# Substitutions in a minibinder against a Hymenobacter BLUF domain-containing protein

The target was a BLUF domain-containing protein from Hymenobacter.

Target sequence: MDSLHHIIYQSTAVMALSGPELERLLNQSRVHNQLAGVSGMLLYDGNRFLQVLEGPEVAVTHIFSRIVPDCRHTDVQVLANGPLAQRQFSAWSMGLVNYGICSKADFEDPLPAMLSVTDAALWMLLHDFQLNASRMQRYMAS

Starting minibinder: SELEEMKKEFEELEKLHKEFIIDYKKAEKDLKEAGNDNKVLQKKLAEILKRGNKLYAAFKKAYEKAVKEANQ

Modelled complex:
Amino acid sequence: MDSLHHIIYQSTAVMALSGPELERLLNQSRVHNQLAGVSGMLLYDGNRFLQVLEGPEVAVTHIFSRIVPDCRHTDVQVLANGPLAQRQFSAWSMGLVNYGICSKADFEDPLPAMLSVTDAALWMLLHDFQLNASRMQRYMAS
Amino acid sequence: SELEEMKKEFEELEKLHKEFIIDYKKAEKDLKEAGNDNKVLQKKLAEILKRGNKLYAAFKKAYEKAVKEANQ
């Protein structure tokens, strides 16, 4: 078994993704990730992506190499790339937190999931993304 | 009041959080640009991560306290 590796990146969406487009992207990611032993989480706020990929180094690196040139985003910034002590999202081949325009019933508060995260740097990056997304949601909802 | 003290605590934590994010992103970028085997920059990042660990613990404690007081 290879050592556990993670890549965390943030990027700018080229245009807003519809619910069906997000679902299609997630379904494709989940199949590929499950087969490669990769877990993770995708955060989306209508403008930006933040994604965590966890798994064997070769698998994570390969998946990321296909993500970078994807035409749905630009300005890919790597926030972490290195060894990981333990999976943070082992229950998900790719989870989704969507801060886009949706009803309050569709908006899931990620705080309980973030409290289970034990990697402090990851927690801080997720918290930063959430704060900016929550401010955008408040402005758009009022 | 207790609510006002709690708001001040979270405001201070969020200030420290913003400073951490700036420092962390710069340190990660500097290490990547210099080569990931640069020991001086690895040490700088490790010190920032130690600050991050302390801040993370303070956030968890503050949230747990807030939840307890909401349930009373």

All structures and binding effects described here were computed, and would need to be confirmed by experiment.

## 1. L49M

L49M, in the binder's second helix, had a negative predicted effect, and the starting design was retained. Leucine had only grazed target A121, whereas the longer methionine rested against it. Binder F59 also gained contact with target H127. These added contacts did not explain the decline.

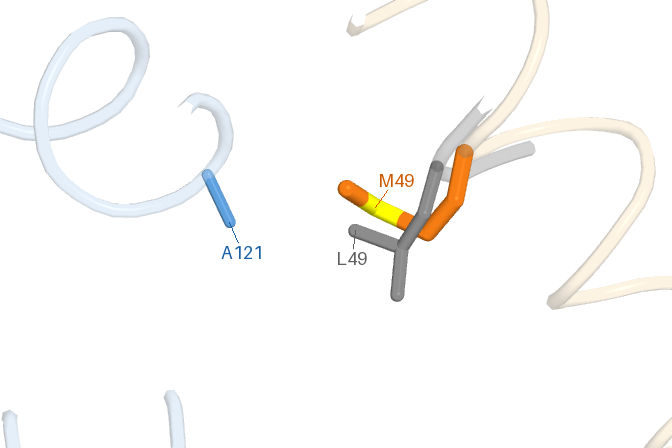
L49M beside target A121, with the old side chain in gray, the new one in orange and the target in blue. In every panel, a dashed line is a polar contact in that particular model; the discussion ignores those that don't recur across predictions.

## 2. I21L

In the first helix, I21L was predicted to be severely damaging relative to the starting design. Isoleucine had lain against M124, L125 and D128 on a target helix, but with leucine the complex could not be modelled reliably. The two side chains are equal in size and similarly hydrophobic, which suggested that the position of the branch mattered.

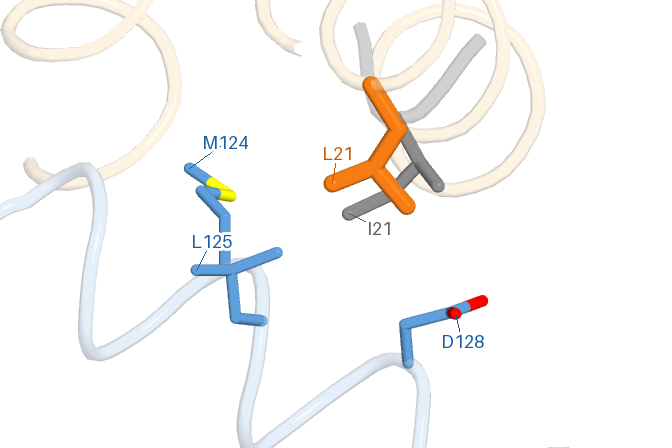
I21L with target M124, L125 and D128.

## 3. K25V

Predicted affinity increased with K25V in the first helix, and this variant became the best design so far. Both side chains contacted L79 on a target strand, but a compact, nonpolar valine may suit that leucine better than a flexible, charged lysine.

Nearby, binder F20 gained contact with target A121, and binder Y24 and E28 with target A80. The gain came despite binder E14 losing its hydrogen bond and packing with target H127, and Y24 losing its hydrogen bond to the L79 backbone.

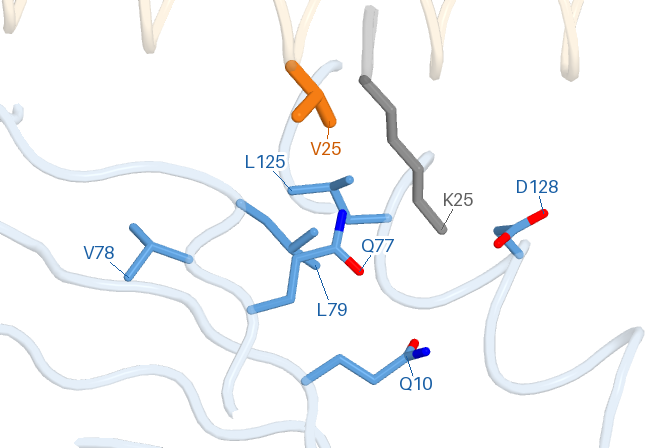
K25V with target L79 and surrounding residues, including V78, L125 and D128.

## 4. L49M

Added to the K25V design, L49M was computed to be strongly unfavorable and was not kept. As before, methionine turned a marginal contact with target A121 into closer packing. The contacts again offered no explanation, but in both backgrounds reaching further toward A121 with methionine came at a predicted cost.

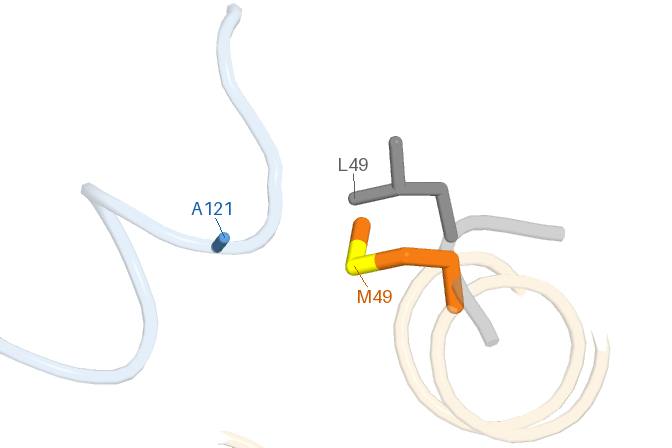
L49M in the K25V background, beside target A121.

## 5. H17F

H17F, in the first helix, sharply decreased predicted affinity compared with the K25V design. Histidine had contacted target M124, H127 and D128 and formed a hydrogen bond to the M124 backbone. The phenylalanine variant yielded no dependable binding arrangement. Its ring cannot make that hydrogen bond and was probably a poor match for the polar H127 and D128.

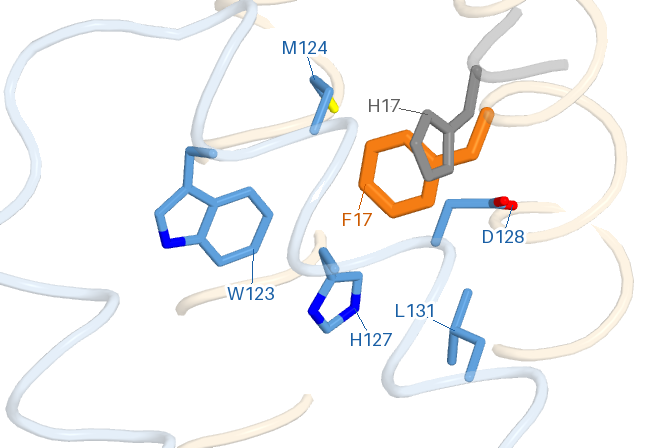
H17F with target M124, H127, D128 and their neighbors.

## 6. F59Y

The predicted effect of F59Y, in the second helix, was positive, making K25V/F59Y the best design so far. Tyrosine preserved the contacts that phenylalanine had made with target W123, M124 and H127. Elsewhere, binder K18 gained a hydrogen bond to target N132. The added hydroxyl may suit the partly polar surroundings of H127, although it formed no identified hydrogen bond with the target, so the reason for the gain remained uncertain.

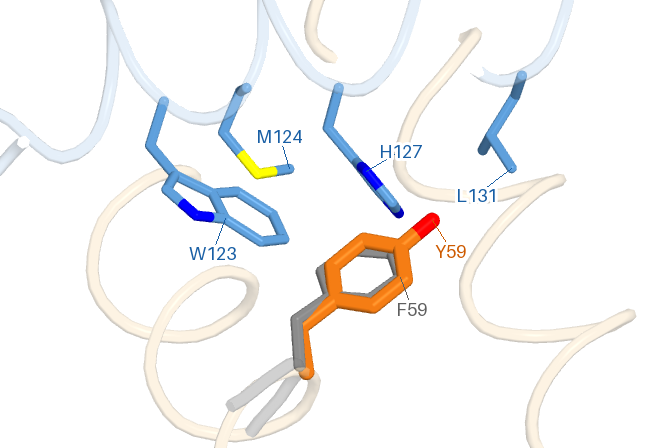
F59Y with target W123, M124, H127 and L131.

## 7. I21N

Against K25V/F59Y, I21N was computed to be highly unfavorable. Asparagine still touched target M124 and L125 but lacked isoleucine's contact with D128, and the bond between binder K18 and target N132 disappeared. A polar amide was probably poorly suited to covering methionine and leucine. Together with I21L, this suggested that the position depended on both nonpolar character and shape.

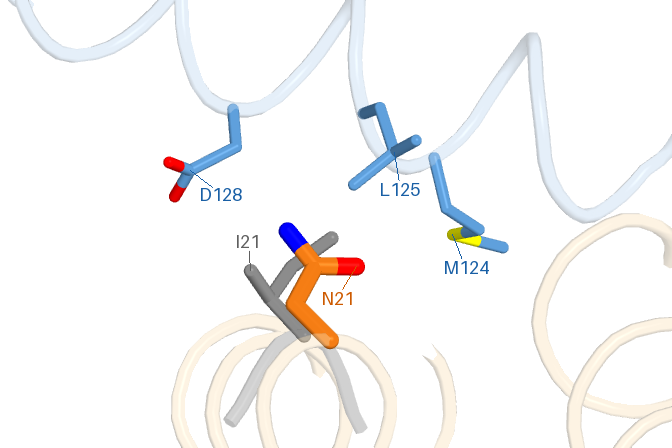
I21N with target M124, L125 and D128.

## 8. N53Q

N53Q, in the second helix, was predicted to be tolerated, with no clear change, so K25V/F59Y remained the best design so far. Asparagine had scarcely reached target A120, while glutamine, longer by a methylene group, settled against it. Binder K18 lost its hydrogen bond to target N132. Either these changes offset each other or neither mattered much.

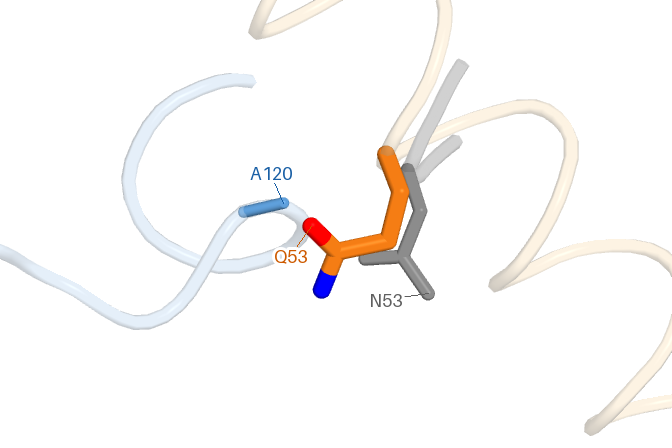
N53Q beside target A120.

## 9. V25K

Predicted affinity decreased when V25K restored the original lysine in the K25V/F59Y design, and valine was kept. Lysine still contacted target L79, and binder Y24 recovered its hydrogen bond to the L79 backbone. However, binder F20 lost contact with target A121, binder E14 with target L131, and binder K18 its bond to target N132.

The result mirrored the earlier K25V variant. In both comparisons, the favored design had valine and the F20 contact with A121, suggesting that this packing was worth more than the Y24 hydrogen bond.

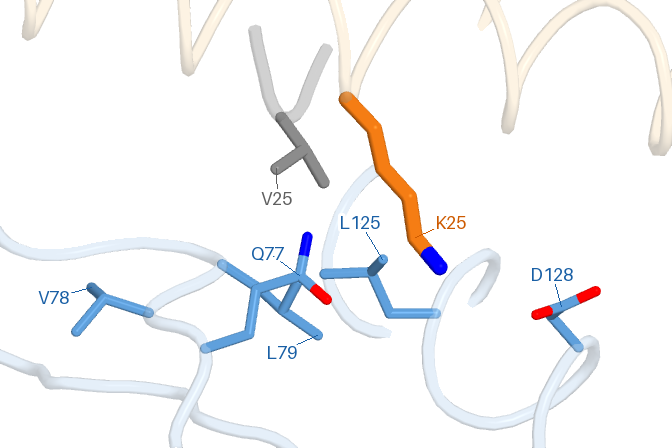
V25K with target L79 and surrounding residues, including V78, L125 and D128.

## 10. H17K

H17K was predicted to be advantageous, and H17K/K25V/F59Y became the best design so far. Lysine gave up histidine's hydrogen bond to the backbone of target M124 but kept contact with M124 and D128. It also formed a hydrogen bond to target H127 and a salt bridge with D128. Further along the first helix, binder K32 gained a salt bridge with target E57, while binder K18 lost its bond to target N132.

Lysine plausibly suited this site because its hydrocarbon stem could lie along the methionine while its charged tip met polar partners. Phenylalanine had offered only the nonpolar part of that combination.

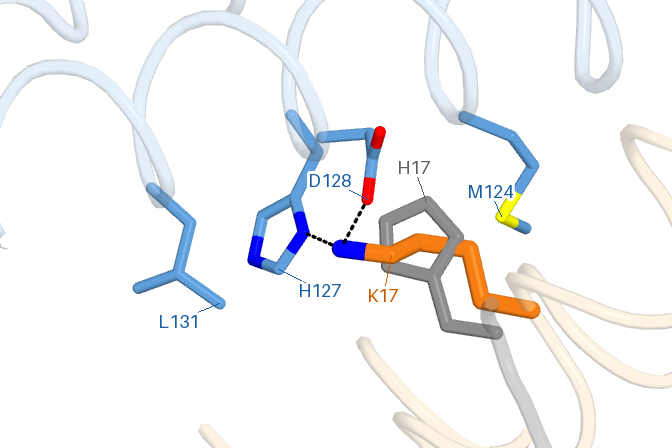
H17K with target M124, H127, D128 and L131.

## 11. L55F

L55F, in the second helix, had a strongly negative predicted effect relative to H17K/K25V/F59Y. Phenylalanine contacted target M124, as leucine had. Binder Y24 gained contact with target L125, but binder Y63 lost its hydrogen bond to target H127. The larger, rigid ring may have disturbed the fit of the binder's helices around M124.

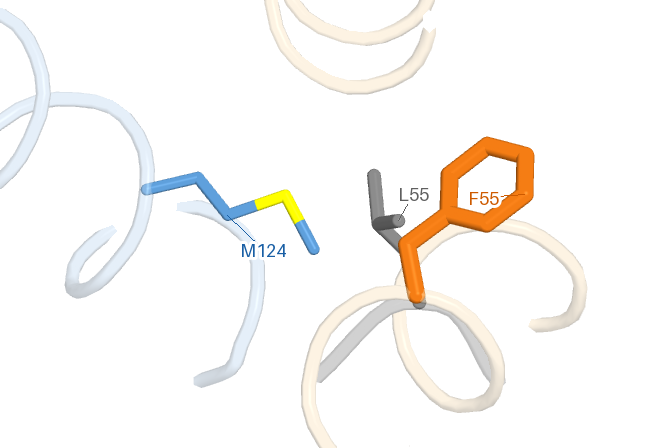
L55F beside target M124.

## 12. K32T

Predicted affinity was essentially unchanged by K32T, and the best design so far kept its lysine. Near the end of the first helix, K32 had formed a salt bridge with target E57 and rested against target N81. The shorter threonine replaced these interactions with a hydrogen bond to the N81 backbone. The salt bridge therefore appeared replaceable, perhaps because exposed charge pairs often contribute little in water.

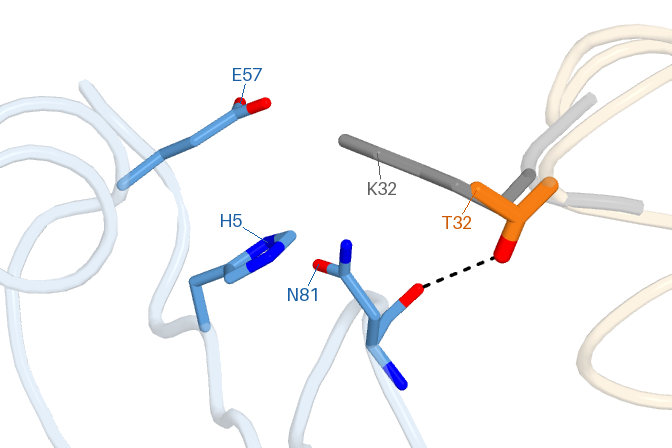
K32T with target H5, E57 and N81.

## 13. F20L

F20L, in the first helix, was computed to be very unfavorable and was not carried forward. The phenylalanine ring had spanned target A121 and M124, whereas the leucine variant could not be placed on the target with confidence. Leucine is also hydrophobic, so the loss probably reflected a need for the ring's larger, flatter surface.

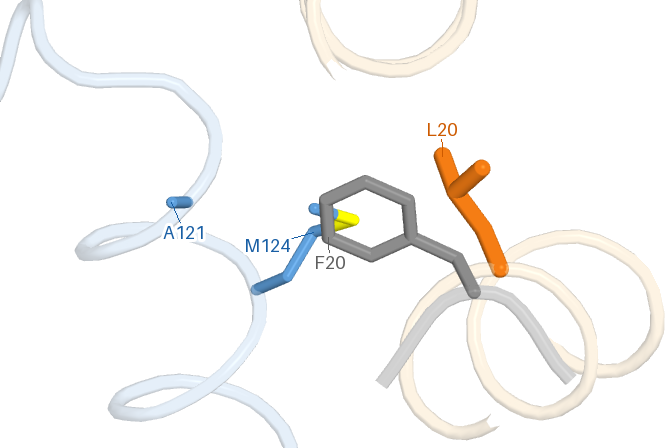
F20L with target A121 and M124.

## 14. L55H

With L55H, predicted affinity fell steeply below that of the best design so far. Histidine made only glancing contact with target M124, against which leucine had packed. Salt bridges from binder E14 to target R135 and from binder K32 to target E57 were lost, as was a potentially repulsive approach of binder K18 to R135. Since both a polar and a nonpolar ring fared poorly here, leucine's aliphatic shape probably mattered, in addition to its hydrophobicity.

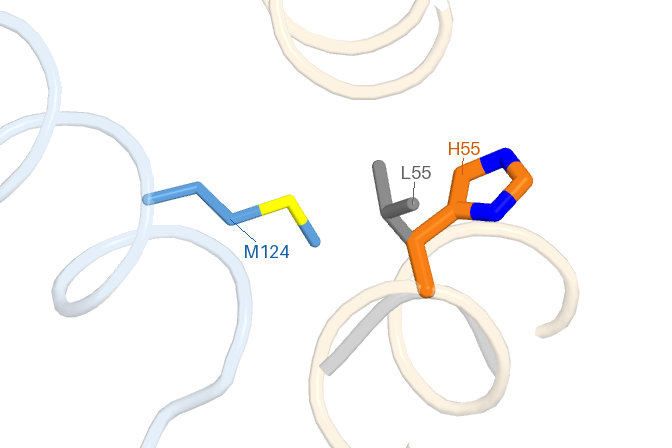
L55H beside target M124.

## 15. Y63A

Y63A, in the second helix, was predicted to be damaging, and tyrosine was retained. Y63 had lain against target W123 and H127 and formed a hydrogen bond to H127, while alanine made no persistent contact with the target. The aromatic packing and the hydrogen bond were removed together, so their separate contributions could not be resolved.

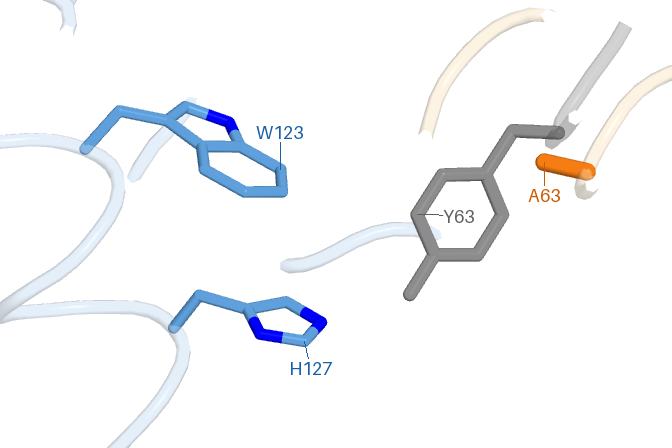
Y63A with target W123 and H127.

## 16. E28Q

The predicted effect of E28Q, in the first helix, was neutral, and the substitution was not adopted. Glutamate had contacted target A80 and formed a hydrogen bond to the backbone of target N81. Glutamine, similar in size but uncharged, kept only the A80 contact. Neither the negative charge nor that hydrogen bond appeared essential.

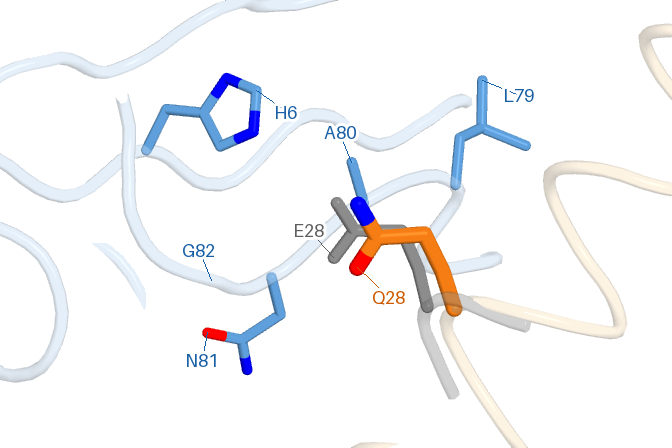
E28Q with target H6 and the strand segment L79, A80, N81 and G82.

## Final design and interface preferences

The best design overall was H17K/K25V/F59Y. Its computed binding was far more favorable than that of the starting design, and its interface was modelled with confidence.

Final sequence: SELEEMKKEFEELEKLKKEFIIDYVKAEKDLKEAGNDNKVLQKKLAEILKRGNKLYAAYKKAYEKAVKEANQ

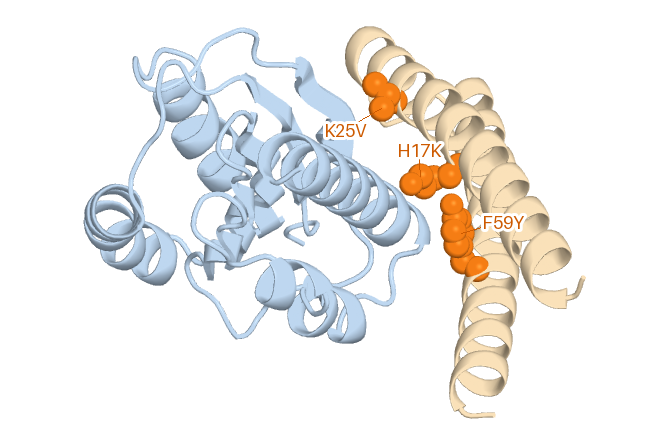
The final complex, with the target in pale blue, the binder in pale orange and the side chains that differ from the starting design as orange spheres.

The predictions favored a closely fitted nonpolar core around target M124 and its neighbors A121 and L125. On the binder, this meant an aromatic ring at F20, a β-branched hydrophobic side chain at I21 and an aliphatic one at L55. Every replacement tried at these positions carried a large predicted penalty, even the conservative I21L. Binder Y24 and Y56 also contacted this target helix but were not varied.

Around that core, the predictions favored side chains combining packing surface with a polar tip: binder K17 against target H127 and D128, and binder Y59 and Y63 against target W123 and H127. Facing L79 on the target strand, valine was preferred to lysine at binder position 25. Binder positions 28, 32 and 53 each tolerated the alternative polar residue tried, without a clear predicted gain.

The changes to avoid, according to the predictions, were leucine at binder positions 20 or 21, asparagine at 21, phenylalanine at 17, either tested ring at 55, methionine at 49 and truncation to alanine at 63. Added contact alone was a poor guide, and the modelled interface favored side chains whose shape and polarity matched the target surface they faced.